# Designing a minibinder against a Rhizobium ArsR/SmtB family transcription factor

The target is an ArsR/SmtB family transcription factor from an unclassified Rhizobium.

Target sequence: MKLQDNPQHLALAADLVRCLANPYRLRIVEKIWRKEASVGELSSSLSLSQSALSQHLAILRASNIVSTRRHMQTIYYTLSSPAAVEVLEALQDIFSEERAAERTDF

Starting binder: MSFEERLKKIMEEALKKVSGLSEEKKKNVEKKLEKLKKFIKELAEILGEEYFDDAVEAFEVYVDMYVQKVLANQ

A model of the two together, with the target as the first chain:
């Protein structure tokens, strides 16, 4: 891992670890990693009320982990933090291999 | 309880949850959890003791999600 080589990335990684030490926020980030999602799609996928989801999304926005894009009346979320991508890639590398049946990366 | 002991305890509890799996699957789970533990330890050591509680919590969340997926695939 290259985080040791850049102290500014380390501080961002610390905030990221703190923010993603929550199963719902980690699942949100995993869902939008490669493809944006609307609030409705996330609410359905995670079985969360939109009120509870909104609170988690606000935390992710405040930490600059996610960005929004508006199209018509719908707001879409996407993953915007390079540090978050690095953490998710590390987790995928850890869990992606071998004799176990297919796994979903998170 | 020390940082190392907290991670070890989370690991031991996770391995108990998968104790009913085949020996090969248990070894694979243990291998993945050891890699995850190493990753968490490296982050925490670089970041400092202020972040140890957050790192333990993150490890527990990641372990629990992985174990749930492994058990769901049975």
């Amino acid at each position: 891992m290259k985080l040791q080589d850049n102290p500014q990335h380390l501080a961002l990684a610390a905030d990221l670890v703190r923010c993603l030490a929550n199963p719902y926020r980690l699942r949100i980030v995993e869902k939008i990693w490669r493809k944006e999602a609307s609030v409705g799609e996330l609410s359905s996928s995670l079985s969360l009320s939109q009120s509870a989801l909104s609170q988690h999304l606000a935390i992710l926005r405040a930490s600059n982990i996610v960005s929004t894009r508006r199209h018509m009346q719908t707001i879409y979320y996407t993953l915007s933090s390079p540090a978050a991508v690095e953490v998710l890639e590390a987790l995928q590398d850890i869990f992606s291999e071998e004799r176990a049946a297919e796994r979903t990366d998170f | 309880m020390s940082f190392e002991e907290r991670l070890k305890k989370i690991m031991e509890e996770a391995l108990k949850k998968v104790s009913g799996l085949s020996e090969e699957k248990k070894k694979n789970v243990e291998k993945k959890l050891e890699k995850l533990k190493k990753f968490i330890k490296e982050l925490a050591e670089i970041l400092g003791e202020e972040y140890f509680d957050d790192a333990v919590e993150a490890f527990e969340v990641y372990v629990d999600m992985y174990v749930q997926k492994v058990l769901a695939n049975q």

All structures and binding outcomes here come from computation, not from experiment.

## Helix 3 and its neighbours on helix 2

The first design carries E57→D on binder helix 3, where the glutamate rests against target A21. It performs about as well as the start in silico and is not kept. The shorter aspartate only grazes A21, and binder K32 loses its contact with target I94, suggesting that neither contact matters much.

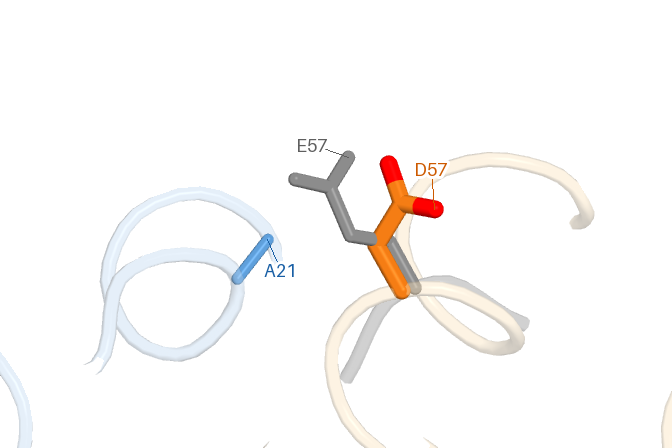
E57→D beside target A21, with the old side chain in gray, the new one in orange and the target in blue. These views use one predicted model apiece and draw its polar contacts as dashes; the text counts only contacts that most of the models share.

Design 2 combines L36→Y, I46→T, L47→F and E57→D. Binder L36 lies against target I94 and F95, while I46, L47 and E57 meet target L10, A14 and A21, respectively. The combination underperforms the start in silico and yields no reliable model of the complex. Since E57→D is neutral alone, the helix 2 mutations are the likelier cause, though none can be singled out.

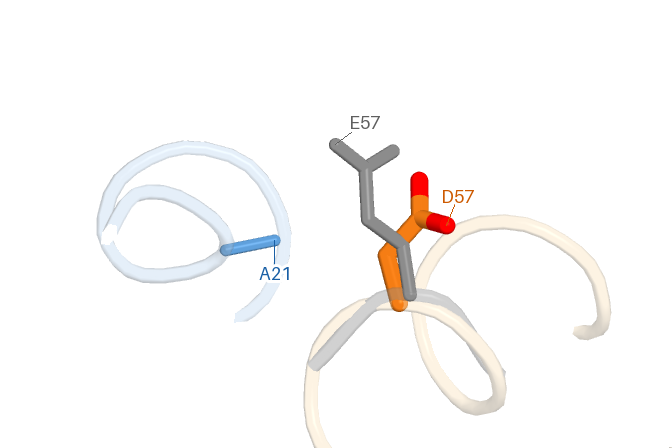
E57→D near target A21, with the variant overlaid on the earlier design's pose.

Design 3 makes E24→D, K32→F, E57→M and Y62→G. Binder E24 has no stable partner on the target, K32 touches target I94 and F95, E57 meets target A21, and Y62 sits against target L26 and L91. These mutations are expected to reduce affinity, and the binder's placement becomes uncertain. Glycine at 62 could leave a cavity and weaken the helix, but the other changes may also contribute.

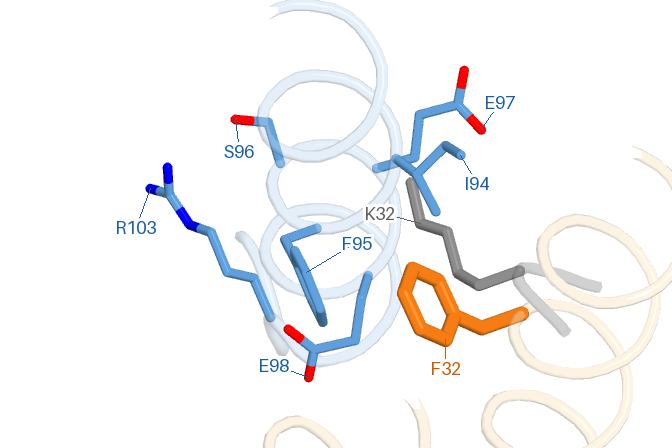
K32→F with target I94, F95, S96, E97, E98 and R103.

In design 4, Y66→L replaces a helix 3 ring that leans on target F95. Predicted affinity is essentially unchanged, so the start remains the best design so far. Leucine still reaches F95, and binder K32 gains a contact with target E97. A nonpolar side chain seems sufficient here, without the ring or hydroxyl.

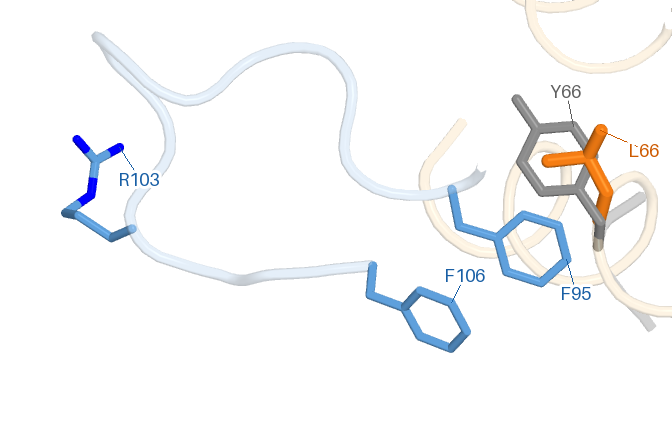
Y66→L with target F95, R103 and F106.

Design 5 introduces V61→D where the binder's valine meets target P23. It underperforms in silico, and no dependable bound structure emerges. A carboxylate is costly to strip of water and gains little from a proline ring, which probably explains the loss.

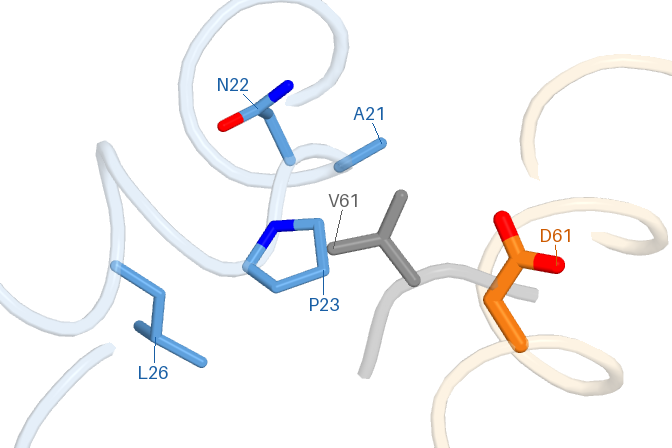
V61→D with target A21, N22, P23 and L26.

Design 6 pairs D54→V with Y62→F on helix 3. Binder D54 lies along target R18 and forms a salt bridge with it, while Y62 contacts target L26 and L91. The pair outperforms the start in silico and becomes the best design so far. V54 gives up the salt bridge but touches both target V17 and R18, and F62 keeps both leucines. Binder E57 and A58 ease away from target A21, as does K32 from target I94. Both mutations remove polar groups next to nonpolar surface, which may make burial easier, but their contributions cannot be separated.

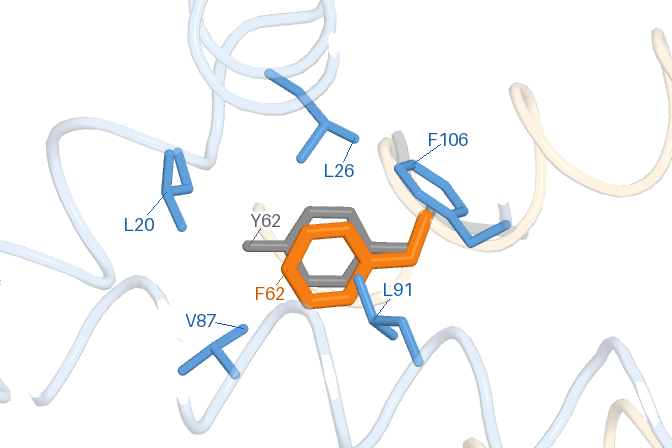
Y62→F with target L20, L26, V87, L91 and F106.

## Around target I94, F95 and F106

Working from design 6, design 7 applies L36→F to the helix 2 leucine that contacts target I94 and F95. This is expected to reduce affinity sharply. The complex can no longer be modelled with confidence, perhaps because a rigid ring does not fit the space that leucine fills.

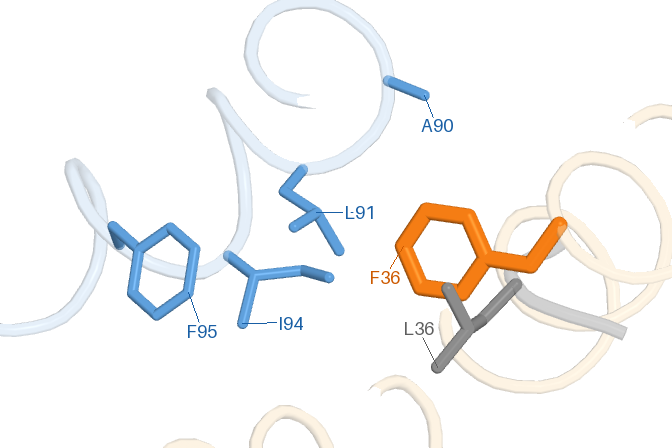
L36→F with target A90, L91, I94 and F95.

Design 8 changes the same leucine with L36→D and adds K69→N, where the lysine lies against target F106. It underperforms by a wide margin in silico, with no trustworthy placement of the binder. Burying a charge beside target I94 and F95 is a plausible cause, although K69→N may share the blame.

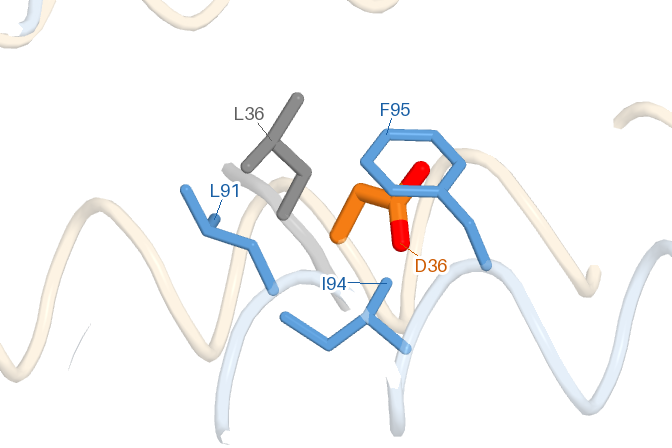
L36→D with target L91, I94 and F95.

In design 9, A58→K accompanies Y66→F. Binder A58 only brushes target V17 and A21, and Y66 rests on target F95. A large reduction in affinity is expected, and the binding mode is unresolved. Because position 66 tolerates leucine, suspicion falls mainly on the long, charged lysine, which may lack room at 58.

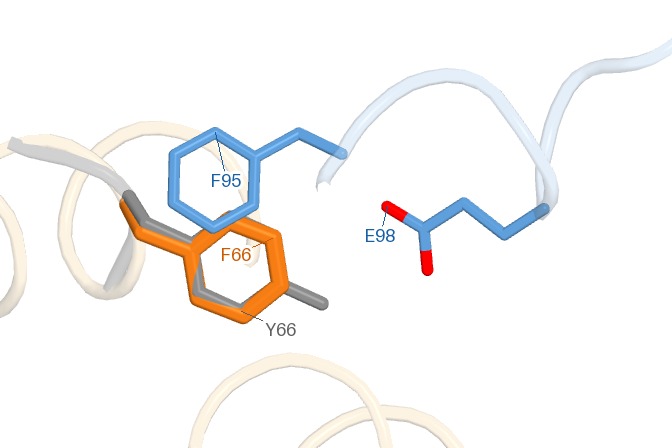
Y66→F near target F95 and E98, with the variant overlaid on the earlier design's pose.

Design 10 has the single mutation K69→W, at the lysine that touches target F106. It underperforms design 6 in silico. Tryptophan finds no lasting contact with the target, so its large ring apparently offers nothing in return for the lysine.

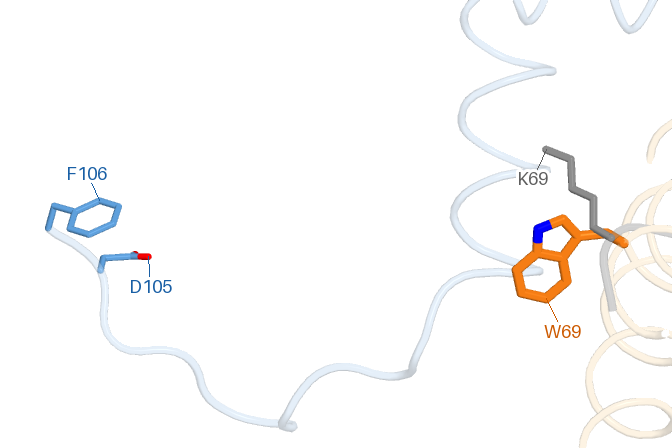
K69→W with target D105 and F106.

## The target's N-terminal region through L26

Design 11 brings together I46→E, E57→D, M65→V and K69→E. Binder I46 lightly touches target Q4 and L10, and E57 skims target A21. M65 contacts target L26 and F106, and K69 also meets F106. The set is expected to enhance affinity, and all four mutations are carried forward.

E46 now reaches target L3, D57 remains at the fringe of A21, V65 sits against target P23 and L26, and E69 has no persistent partner. The fit of valine or the new L3 contact may help, but neither is tested alone. Evidently a design can improve without a contact from position 69, so losing that contact may not fully explain the K69→W result.

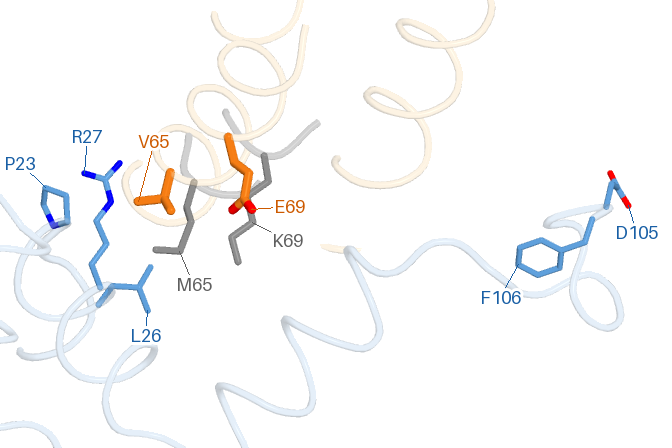
M65→V and K69→E with target P23, L26, R27, D105 and F106.

Design 12 makes L43→V and L47→K on helix 2. Binder L43 touches target V17, and L47 covers target L10, A13 and A14. In silico, it greatly underperforms design 11. Both new side chains contact only A14, while binder V54 loses target V17 and V65 loses target P23.

Some contacts appear: binder K32 meets target I94, E46 meets target L10, and Y51 hydrogen-bonds to the backbone of target A14. They seem unable to make up for the thinner hydrophobic cover on this target helix.

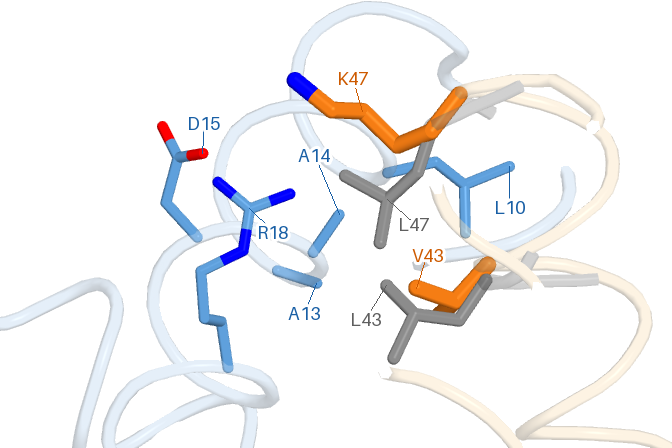
L47→K and L43→V with target L10, A13, A14, D15 and R18, with the old binder overlaid on the new pose.

In design 13, V65→I adds one carbon to the side chain facing target P23 and L26. Affinity is expected to fall steeply. Isoleucine touches the same two residues, so the contacts do not explain the result.

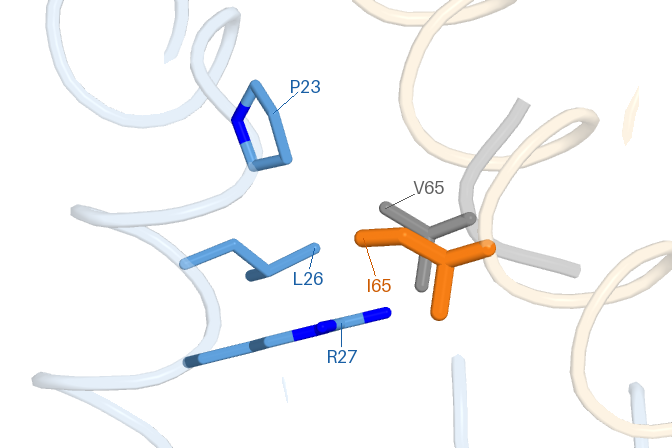
V65→I with target P23, L26 and R27.

## The rim and neighbouring helix positions

Design 14 introduces E45→F at a helix 2 glutamate that makes glancing contact with target Q4. It underperforms the best design so far in silico. Phenylalanine does not settle against the target, so the mutation may simply trade a well-solvated charge for an exposed hydrophobic ring.

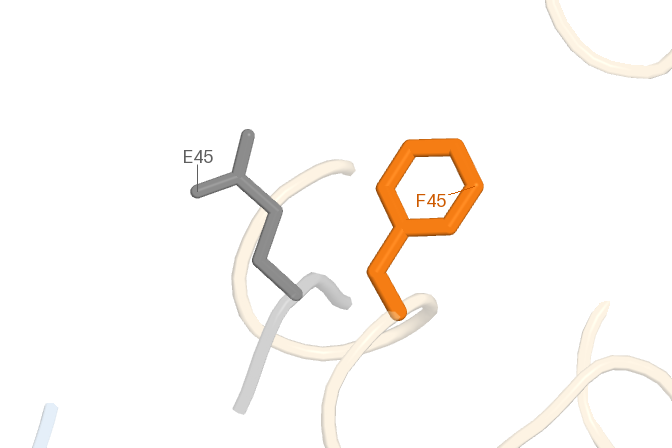
E45→F, with no target residue close enough to be drawn.

Design 15 carries K32→Q. In design 11, this lysine lies against target F95 and hydrogen-bonds to the backbone of F95 and S96. The mutation is expected to reduce affinity greatly. Glutamine instead touches target I94 and hydrogen-bonds to E97, while binder Y66 and V70 gain contacts with target E98. Lysine may be better suited to capping the end of this target helix, where free backbone carbonyls favor a positive charge.

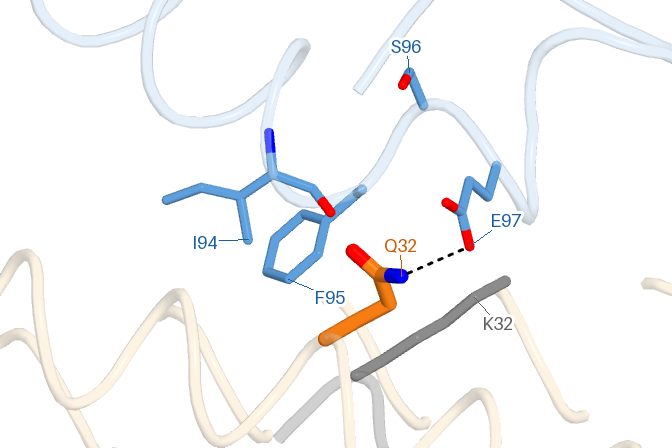
K32→Q with target I94, F95, S96 and E97.

In design 16, V63→A alters a helix 3 residue with no regular target contact. It outperforms design 11 in silico and takes over as the best design so far. Alanine does not engage the target either, so the contacts offer no explanation. Its stronger helix preference, or altered packing within the binder, could be responsible.

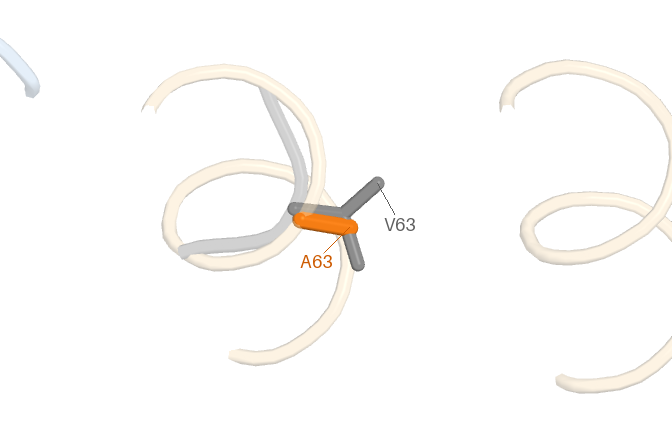
V63→A, with no target residue near enough to be shown.

Design 17 combines A58→I and Y66→I. Binder A58 sits just within reach of target V17 and A21, and Y66 contacts target F95. The design underperforms severely in silico and gives no credible bound arrangement. As in design 9, a larger residue at 58 may hold the helix away from the target, but both designs also change position 66.

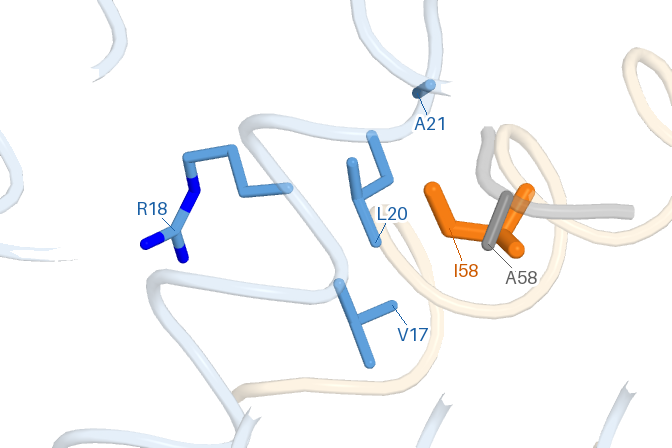
A58→I with target V17, R18, L20 and A21.

Design 18 makes K32→R and K35→N. Binder K32 touches target F95, hydrogen-bonds to its backbone and forms a salt bridge with target E97, while K35 lies along target I94. The pair is expected to reduce affinity relative to design 16. Arginine touches F95 and E97 but makes neither polar interaction, asparagine scarcely reaches I94, and binder V65 loses target P23. Either mutation could account for the decline, though positive charge alone does not appear to reproduce lysine's contacts at 32.

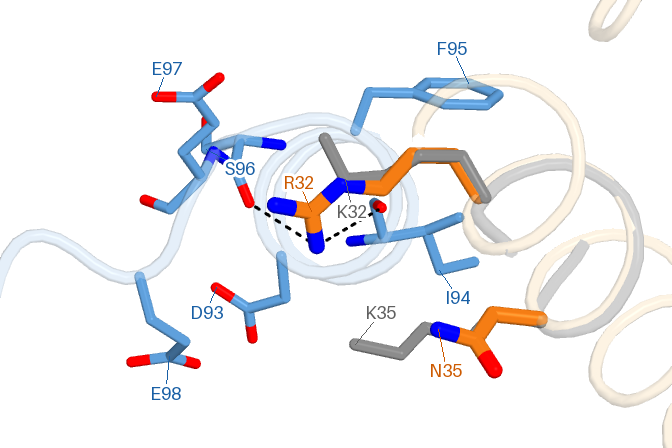
K32→R and K35→N with target D93, I94, F95, S96, E97 and E98.

## The interface as a whole

Design 16 is the best overall and far outperforms the start in silico, with a confidently predicted interface. It carries I46→E, D54→V, E57→D, Y62→F, V63→A, M65→V and K69→E.

Final binder: MSFEERLKKIMEEALKKVSGLSEEKKKNVEKKLEKLKKFIKELAEELGEEYFDVAVDAFEVFADVYVQEVLANQ

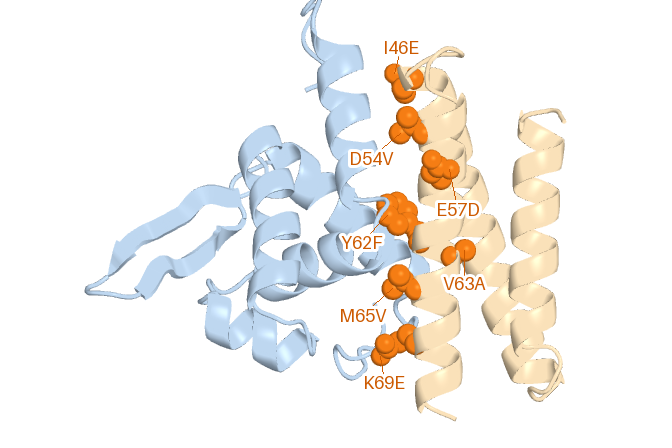
The final complex, with the target in pale blue, the binder in pale orange and the side chains that differ from the start as orange spheres.

The predictions favor a largely hydrophobic binder face with closely matched side-chain sizes. On helix 2, L36, F39 and the nonpolar stem of K35 cover the target patch of A90, I94 and F95. Binder L43, L47 and the loop residue Y51 cover target L10, A13, A14 and V17. At the rim, lysine is favored at 32, where it bonds to the backbone of target F95 and pairs with E97.

On helix 3, the predictions favor compact nonpolar residues at 54, 61 and 65, where valines follow the target surface from V17 to L26. Binder F62 places an aromatic ring among target L20, L26, V87 and L91, and either tyrosine or leucine at 66 can meet target F95. Alanine is favored at 63 and probably at 58.

The predictions argue against aspartate at 61, phenylalanine at 36, isoleucine at 65, and large aromatic residues at 45 or 69, where they find no partner. Designs with several mutations also suggest avoiding charge at 36 or 47, bulk at 58 and glycine at 62.